Reshaping a helical minibinder against NreC

The starting design was a 67-residue minibinder whose two helices lay against NreC, a bacterial oxygen regulatory protein.

Target sequence: MSSKSTTILIADDHAVVRRGFSMILAAQWDMQVLAEVSNGREAVDKAEELQPDVVVMDVTMPELNGIEATRRLLKVSPKSRVLALSMHKDSVYVREILRAGAKGYLLKDSSETEFLKAVRAVSVGQGYLSPEVADAVLDDYRKHVTNPIDLLSTREREVLQMIAESKTNKDIANALNLSVYTVEAHRGRIMEKLNMHSIGELVRFAVRNGLID

Starting binder sequence: MKKSARQRRAERLLAKLKKLAKEYKKLFKKEQRLLKAGKDTSKVSSEQWKVGRKFWKYFDALNEVLA

Folding the sequences together gives this model.
Amino acid sequence: MSSKSTTILIADDHAVVRRGFSMILAAQWDMQVLAEVSNGREAVDKAEELQPDVVVMDVTMPELNGIEATRRLLKVSPKSRVLALSMHKDSVYVREILRAGAKGYLLKDSSETEFLKAVRAVSVGQGYLSPEVADAVLDDYRKHVTNPIDLLSTREREVLQMIAESKTNKDIANALNLSVYTVEAHRGRIMEKLNMHSIGELVRFAVRNGLID
Amino acid sequence: MKKSARQRRAERLLAKLKKLAKEYKKLFKKEQRLLKAGKDTSKVSSEQWKVGRKFWKYFDALNEVLA
Repeated sequence: MSSKSTTILIADDHAVVRRGFSMILAAQWDMQVLAEVSNGREAVDKAEELQPDVVVMDVTMPELNGIEATRRLLKVSPKSRVLALSMHKDSVYVREILRAGAKGYLLKDSSETEFLKAVRAVSVGQGYLSPEVADAVLDDYRKHVTNPIDLLSTREREVLQMIAESKTNKDIANALNLSVYTVEAHRGRIMEKLNMHSIGELVRFAVRNGLID
Repeated sequence: MKKSARQRRAERLLAKLKKLAKEYKKLFKKEQRLLKAGKDTSKVSSEQWKVGRKFWKYFDALNEVLA
């Protein structure tokens, strides 16, 4: 069997953990660690330079940085596959990093055997999720798919539509024959149910769901 | 409000993914038991690989539907 070494870039700002993963990978006859970097910007720069097959990326840094680093890396090295490492199994965060293009998500406390299995799966384009992460992610996807608009009552959908049409609380109250107090309560429940916290998010949601054009 | 074709397709993919995730989890636990016992894992690992391949095929399709 002809073997071609899988080339790997490791990005983790925790030096001991990074070195441990590097040693595990370097011991494999079919893998080659091309570089180790300690932040997302270096990861993007090195991936552009080295075009690795797999990038093992620690995404425990601030949420926005890990997601953006993944997007940028895949633009400059589109053949690379990102395996995200994290101490978190927050299903919303995991969903967002996967939507940014990561092909796997592994908990940092996983065994050496699971880590190697994840790297091998990702290297051939298959992807990998730890079993615990997979359950949480699919539950989150189910809520997102089946519930965004369906979580809202008929009245809440009416209120959301009017918010997206730039109507004031007073306008909405008048149109629906409610108190302004009741409209405020509906806005709060909408934001809570959709896990949204700005008017911009609500408007984008309403457009995406066909409530307004 | 009626469910869209897009929503119905996503729900069908999710149902398939849930079944595969459950199967994968069973195989993972079995593999861990075999490893602890010092027993051969090659058959379980091969089956796990097949299930994983199906899972990611449907997972990619789900992400495409939701994009």

All structures and effects described here were predicted by computation and judged at the interface, not measured. Residues numbered up to 67 below belong to the binder, and all higher numbers to the target.

On the binder's first helix, L14 and L17 met the target around L138, Y141 and V145, while Y24 and F28 rested on P131. K18, K25 and E31 formed salt bridges with D139, D135 and K117, respectively. On the second helix, W49 lay against A121, V124 and Q126, W56 covered the target loop from Q126 to L129, and F55 and F59 reached a largely nonpolar surface alongside. This design was the first incumbent, meaning the best so far, on which each new design was built.

The first design combined Y to H at position 24 with W to F at position 56, and predicted affinity decreased. H24 stayed on P131 and added a hydrogen bond to the L129 backbone. F56 still covered G127 to L129 but lost K103 and Q126, and without the indole nitrogen it could not hydrogen-bond to G127. Those losses may have outweighed the new bond, although the two mutations were not separated.

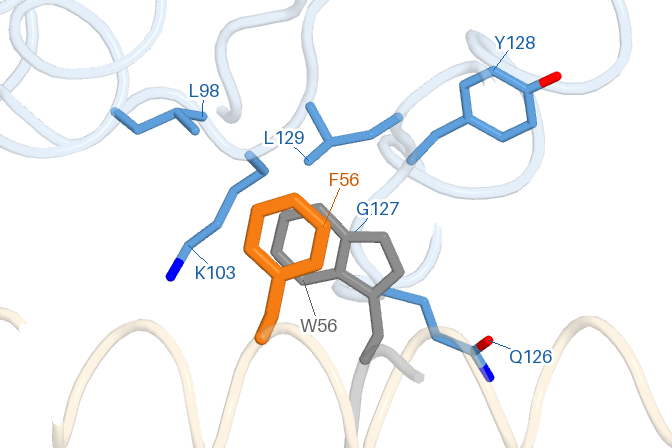
W to F at position 56 beside target K103 and Q126 to L129, with the old side chain gray, the new one orange and target residues blue. In every panel, a dashed line is a polar contact in that particular model; the text counts only contacts that most of the models share.

Pairing K to Y at position 18 with W to F at position 56 left predicted affinity about the same. K18 had paired with D139 but also sat near the positive R142. Tyrosine instead lay against L138 and R142 and hydrogen-bonded to D139, R142 and the nearby backbone. This may have offset the smaller footprint of F56. The starting design remained the incumbent.

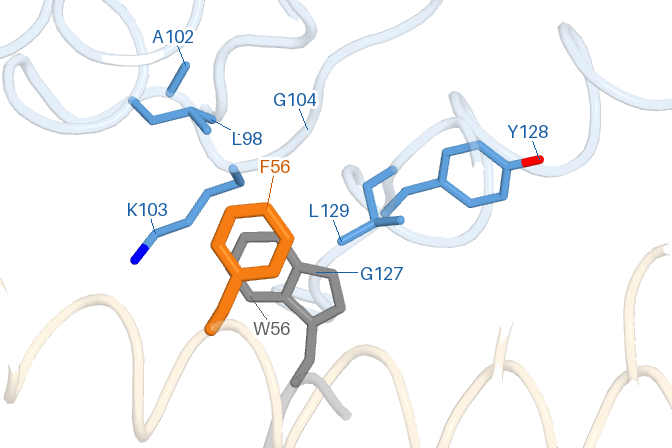
W to F at position 56, with target L98, K103 and G127 to L129.

With W to A at position 49 and W to F at position 56, the third design suffered a large predicted loss. Alanine kept Q126 but could not reach A121 or V124, F56 no longer met L129, and binder F28 left E114. Shrinking both tryptophans probably removed too much of the surface that seated the second helix.

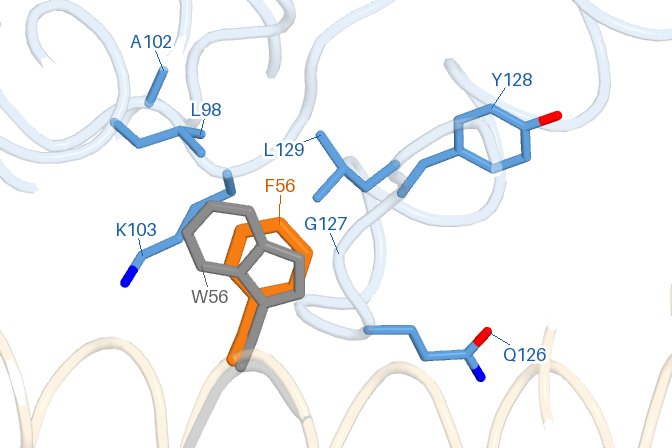
W to F at position 56 near target L98, K103 and Q126 to L129, with the old binder laid onto the new pose.

The fourth design, W to Q at position 49 and R to T at position 53, was a poorer predicted binder. T53 formed a hydrogen bond to Q126, which arginine had only grazed. Q49, however, gave up A121 and V124 and scarcely reached Q126. A new polar contact apparently could not replace a broad ring lying on nonpolar side chains.

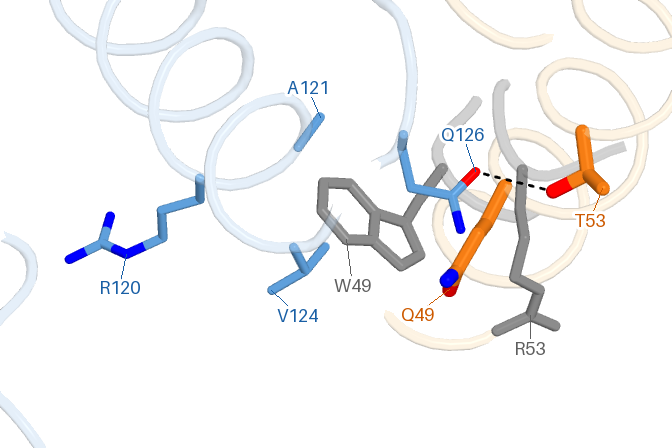
W to Q at position 49 and R to T at position 53, with target R120, A121, V124 and Q126.

Next came Y to A at position 24, L to H at position 35 and F to W at position 59, and this design fell far behind in the prediction. Previously Y24 had rested on P131, L35 had brushed T113, and F59 had sat among L98, V137 and Y141. The mutant could not be placed reliably on the target, so its contacts were unknown and no single mutation could be blamed.

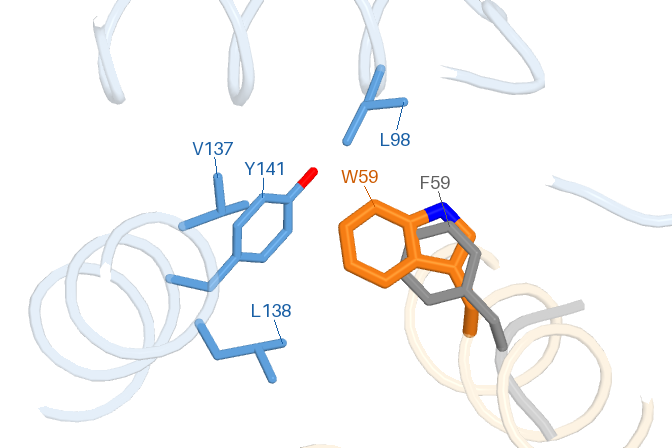
F to W at position 59, with target L98, V137, L138 and Y141.

The single mutation F to L at position 59 decreased predicted affinity. Leucine retained Y141 but lost L98 and V137. Being hydrophobic was evidently not enough here, and the site seemed to need the reach and flat face of the phenyl ring.

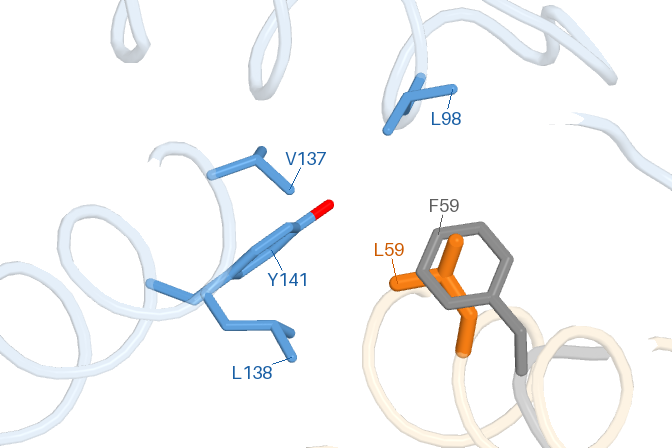
F to L at position 59, with target L98, V137, L138 and Y141.

The seventh design carried K to Y at position 18, G to M at position 52 and W to F at position 56, and it came out ahead in the prediction. Y18 again engaged L138, D139 and R142, and F56 covered G127 to L129. Where glycine had only grazed Q126, methionine extended lightly along the loop to L129, and binder Y24 gained a hydrogen bond to Y128. Only M52 distinguished this design from the second, so it appeared to tip the balance, perhaps by filling space beside the loop. All three mutations passed into the new incumbent.

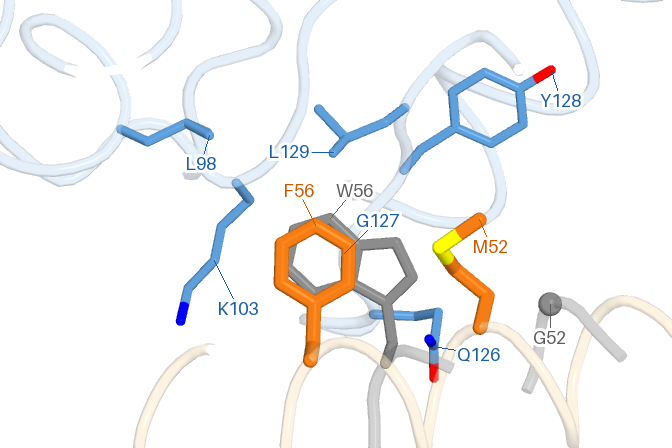
W to F at position 56 and G to M at position 52, along target Q126 to L129.

Changing F to N at position 56 brought a predicted loss. The small polar amide touched only G127, whereas the ring had also covered Y128 and L129. Binder M52 settled onto Y128 without making up the difference, which suggested that this loop was better served by an aromatic face.

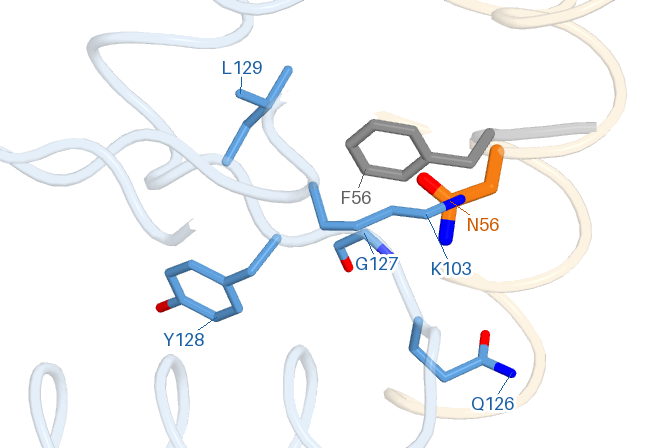
F to N at position 56, with target K103 and Q126 to L129.

A design with L to M at position 17 and F to Y at position 55 came out behind in the prediction. M17 kept L138, and Y55 kept L129 and L138 while adding contact with A134 and a hydrogen bond to its backbone. Elsewhere, L14 lost R142, and hydrogen bonds from Y18 to the D139 backbone and from Y24 to Y128 disappeared. Accommodating the pair may have disturbed the first helix.

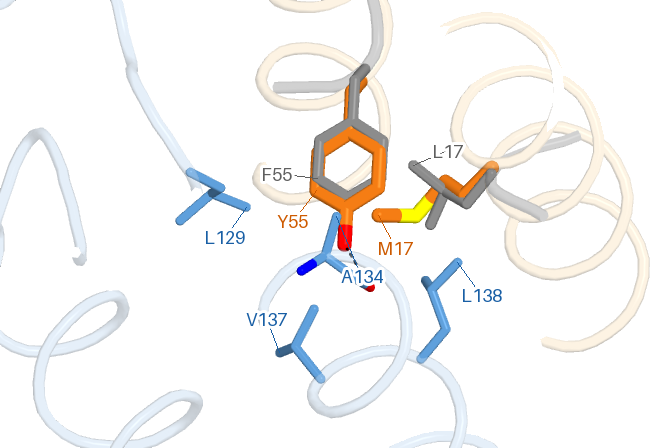
F to Y at position 55 and L to M at position 17, with target L129, A134, V137 and L138.

The tenth design changed R to I at position 6, and predicted affinity increased. Near the start of the first helix, arginine had formed a salt bridge with E192 but also lay close to the positive R189. Isoleucine rested against E192 and K193, binder S4 gained contact with K193, and the V65 backbone hydrogen-bonded to R189. Relief of repulsion and a closer fit plausibly outweighed the lost salt bridge. This design became the incumbent.

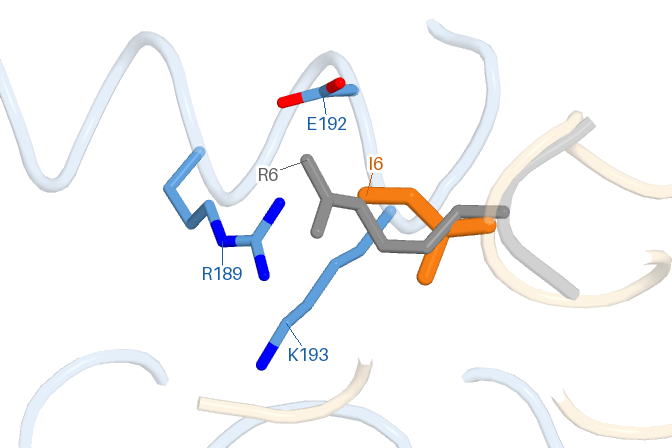
R to I at position 6, with target R189, E192 and K193.

Mutating L to D at position 66 gave a poorer predicted binder. At the end of the second helix, aspartate gained a salt bridge with R99 and a hydrogen bond to H144, but abandoned leucine's contacts with Y141 and V145. Charged groups pay a price for shedding water, and the new pairings probably returned less than the nonpolar packing had.

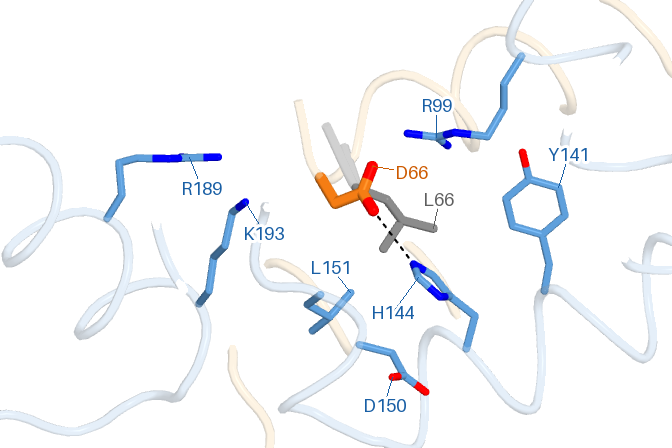
L to D at position 66, with target R99, Y141, H144 and K193.

With S to Q at position 4, predicted affinity decreased. Serine, just ahead of the first helix, had tucked against K193 and N195 and hydrogen-bonded to the K193 backbone. Glutamine found no lasting partner, and neighboring I6 lost E192 and K193. The longer side chain seemed unable to fit so close to the target.

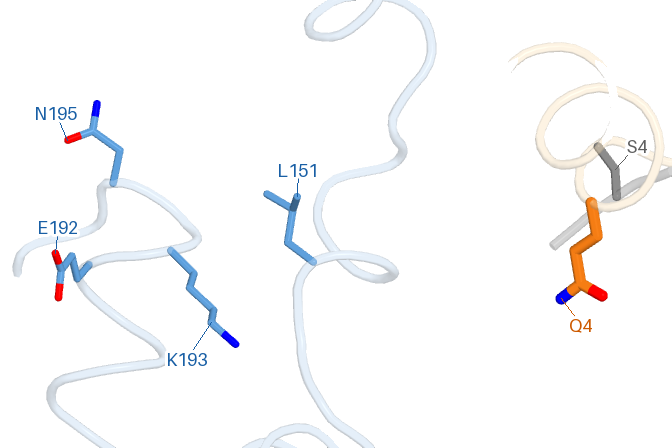
S to Q at position 4, with target L151, E192, K193 and N195.

The thirteenth design combined K to R at position 36, E to Q at position 47 and K to E at position 54, and it finished about level in the prediction. None of these helical positions held a stable contact with the target before or after, which probably explained why even a charge reversal was tolerated. The incumbent was retained.

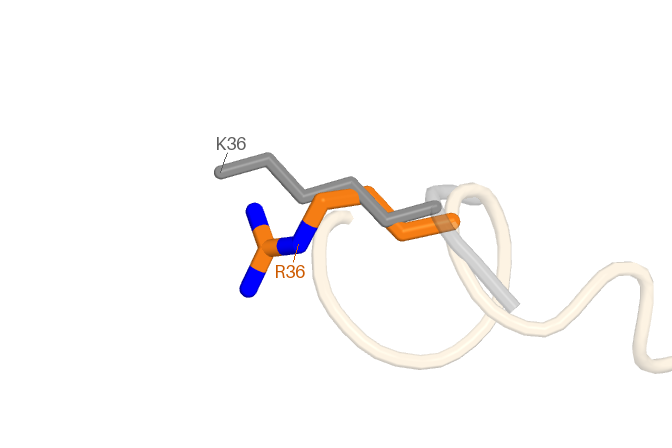
K to R at position 36, with no target residue near enough to be drawn.

Changing N to I at position 63 made little difference to predicted affinity. Asparagine had touched and hydrogen-bonded to Y141, whereas isoleucine leaned on R99. One contact appeared to substitute for the other, and the mutation was not kept.

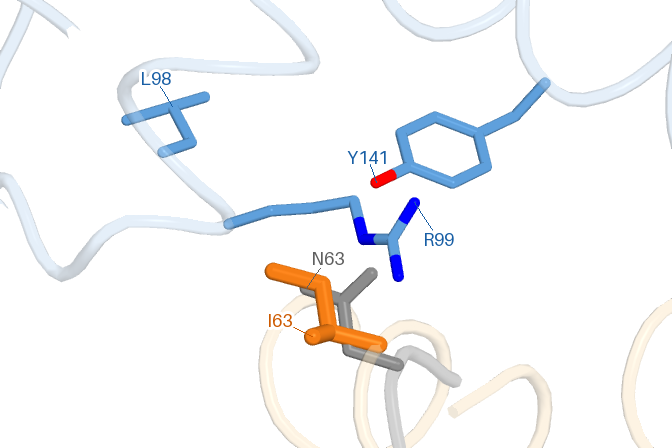
N to I at position 63, with target L98, R99 and Y141.

After A to P at position 5, predicted affinity was essentially unchanged. Alanine had no consistent partner, and proline only skimmed N195. Proline is often tolerated in the first turn of a helix, which may be why it did no harm. The incumbent kept its alanine.

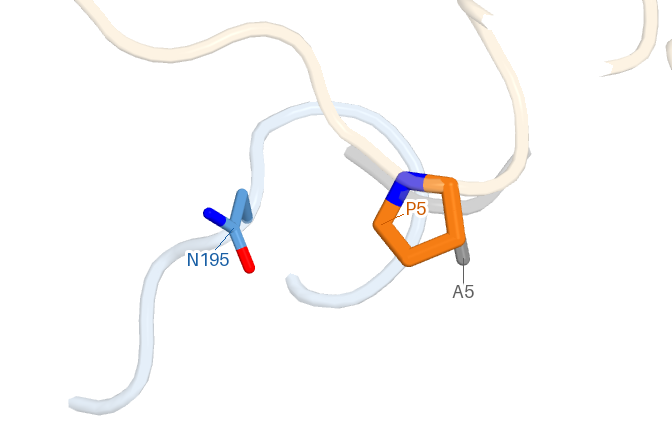
A to P at position 5, beside target N195.

The sixteenth design joined S to E at position 4, L to Q at position 66 and A to W at position 67, and the predicted loss was large. E4 lost serine's hold on K193 and N195, and I6 again came away from E192 and K193. Q66 traded Y141 and V145 for a hydrogen bond to the N195 backbone, while the terminal W67 reached V145 and P148. The individual costs could not be separated, but the lost contacts echoed those of the single mutations at positions 4 and 66.

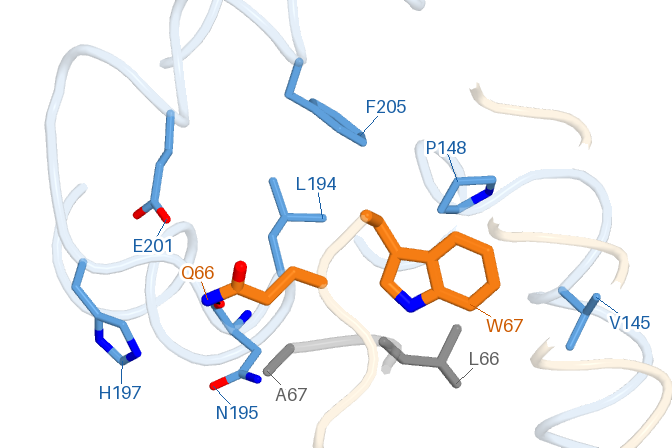
L to Q at position 66 and A to W at position 67 near target V145, P148 and N195, with the old binder laid onto the new pose.

On its own, F to W at position 59 came out behind in the prediction. Tryptophan kept L98, V137 and Y141 and added L138, so the contacts did not explain the result. Taken with the earlier leucine mutation, it suggested a site matched to the size and shape of phenylalanine.

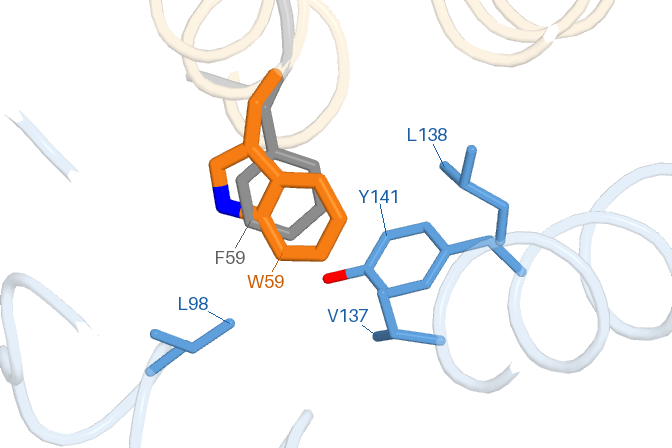
F to W at position 59, among target L98, V137, L138 and Y141.

Combining Y to H at position 24 with S to T at position 42 produced a predicted gain, and both mutations were kept. In the incumbent, Y24 already touched P131 and hydrogen-bonded to the L129 backbone. Histidine preserved both interactions and added contact with Y128, while binder F55 gained A134. Position 42 had no steady partner in either form, making H24 the likelier cause, though it was not tested alone. The same histidine had been part of a predicted loss in the first design, so its value may depend on the surrounding residues.

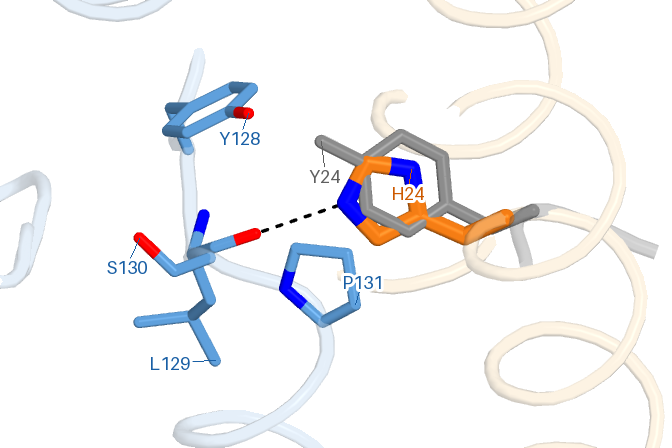
Y to H at position 24, with target Y128, L129, S130 and P131.

This design was the best overall, a far better predicted binder than the start, with a confidently modelled interface. It differed from the start in carrying I6, Y18, H24, T42, M52 and F56.

Final binder sequence: MKKSAIQRRAERLLAKLYKLAKEHKKLFKKEQRLLKAGKDTTKVSSEQWKVMRKFFKYFDALNEVLA

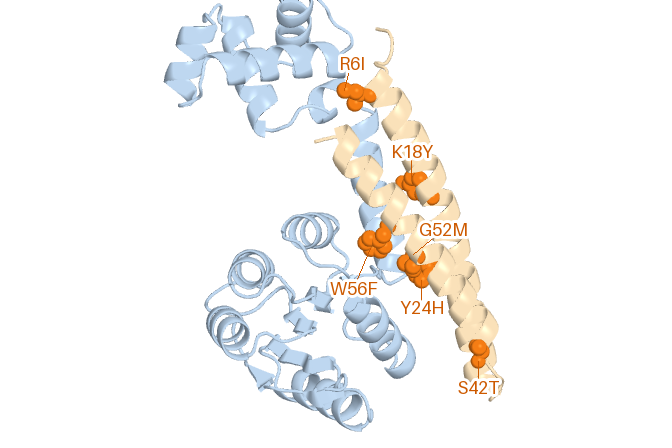
The whole final complex, with the target pale blue, the binder pale orange and side chains that differ from the start as orange spheres.

Against NreC, the predictions favored a broad aromatic and nonpolar face on the binder's second helix. That meant tryptophan at position 49 over A121 and V124, methionine at 52 and an aromatic ring at 56 along the Q126 to L129 loop, and phenylalanine at 55 against L129 and L138. Phenylalanine at 59 fitted among L98, V137 and Y141, and leucine at 66 covered Y141 and V145. On the first helix, the favored designs used rings that could both pack and hydrogen-bond, with tyrosine at 18 and histidine at 24. Near target K193, they had a small serine at 4 and an uncharged isoleucine at 6. The salt bridges from K25 and E31 persisted but were never tested.

The predictions disfavored designs with small or polar replacements at positions 49 and 56, polar ones at 66, longer side chains at 4, or either leucine or tryptophan at 59. Mutations at 5, 36, 47, 54 and 63 mattered little. Above all, a new hydrogen bond or salt bridge did not raise predicted affinity when it came at the expense of established nonpolar packing.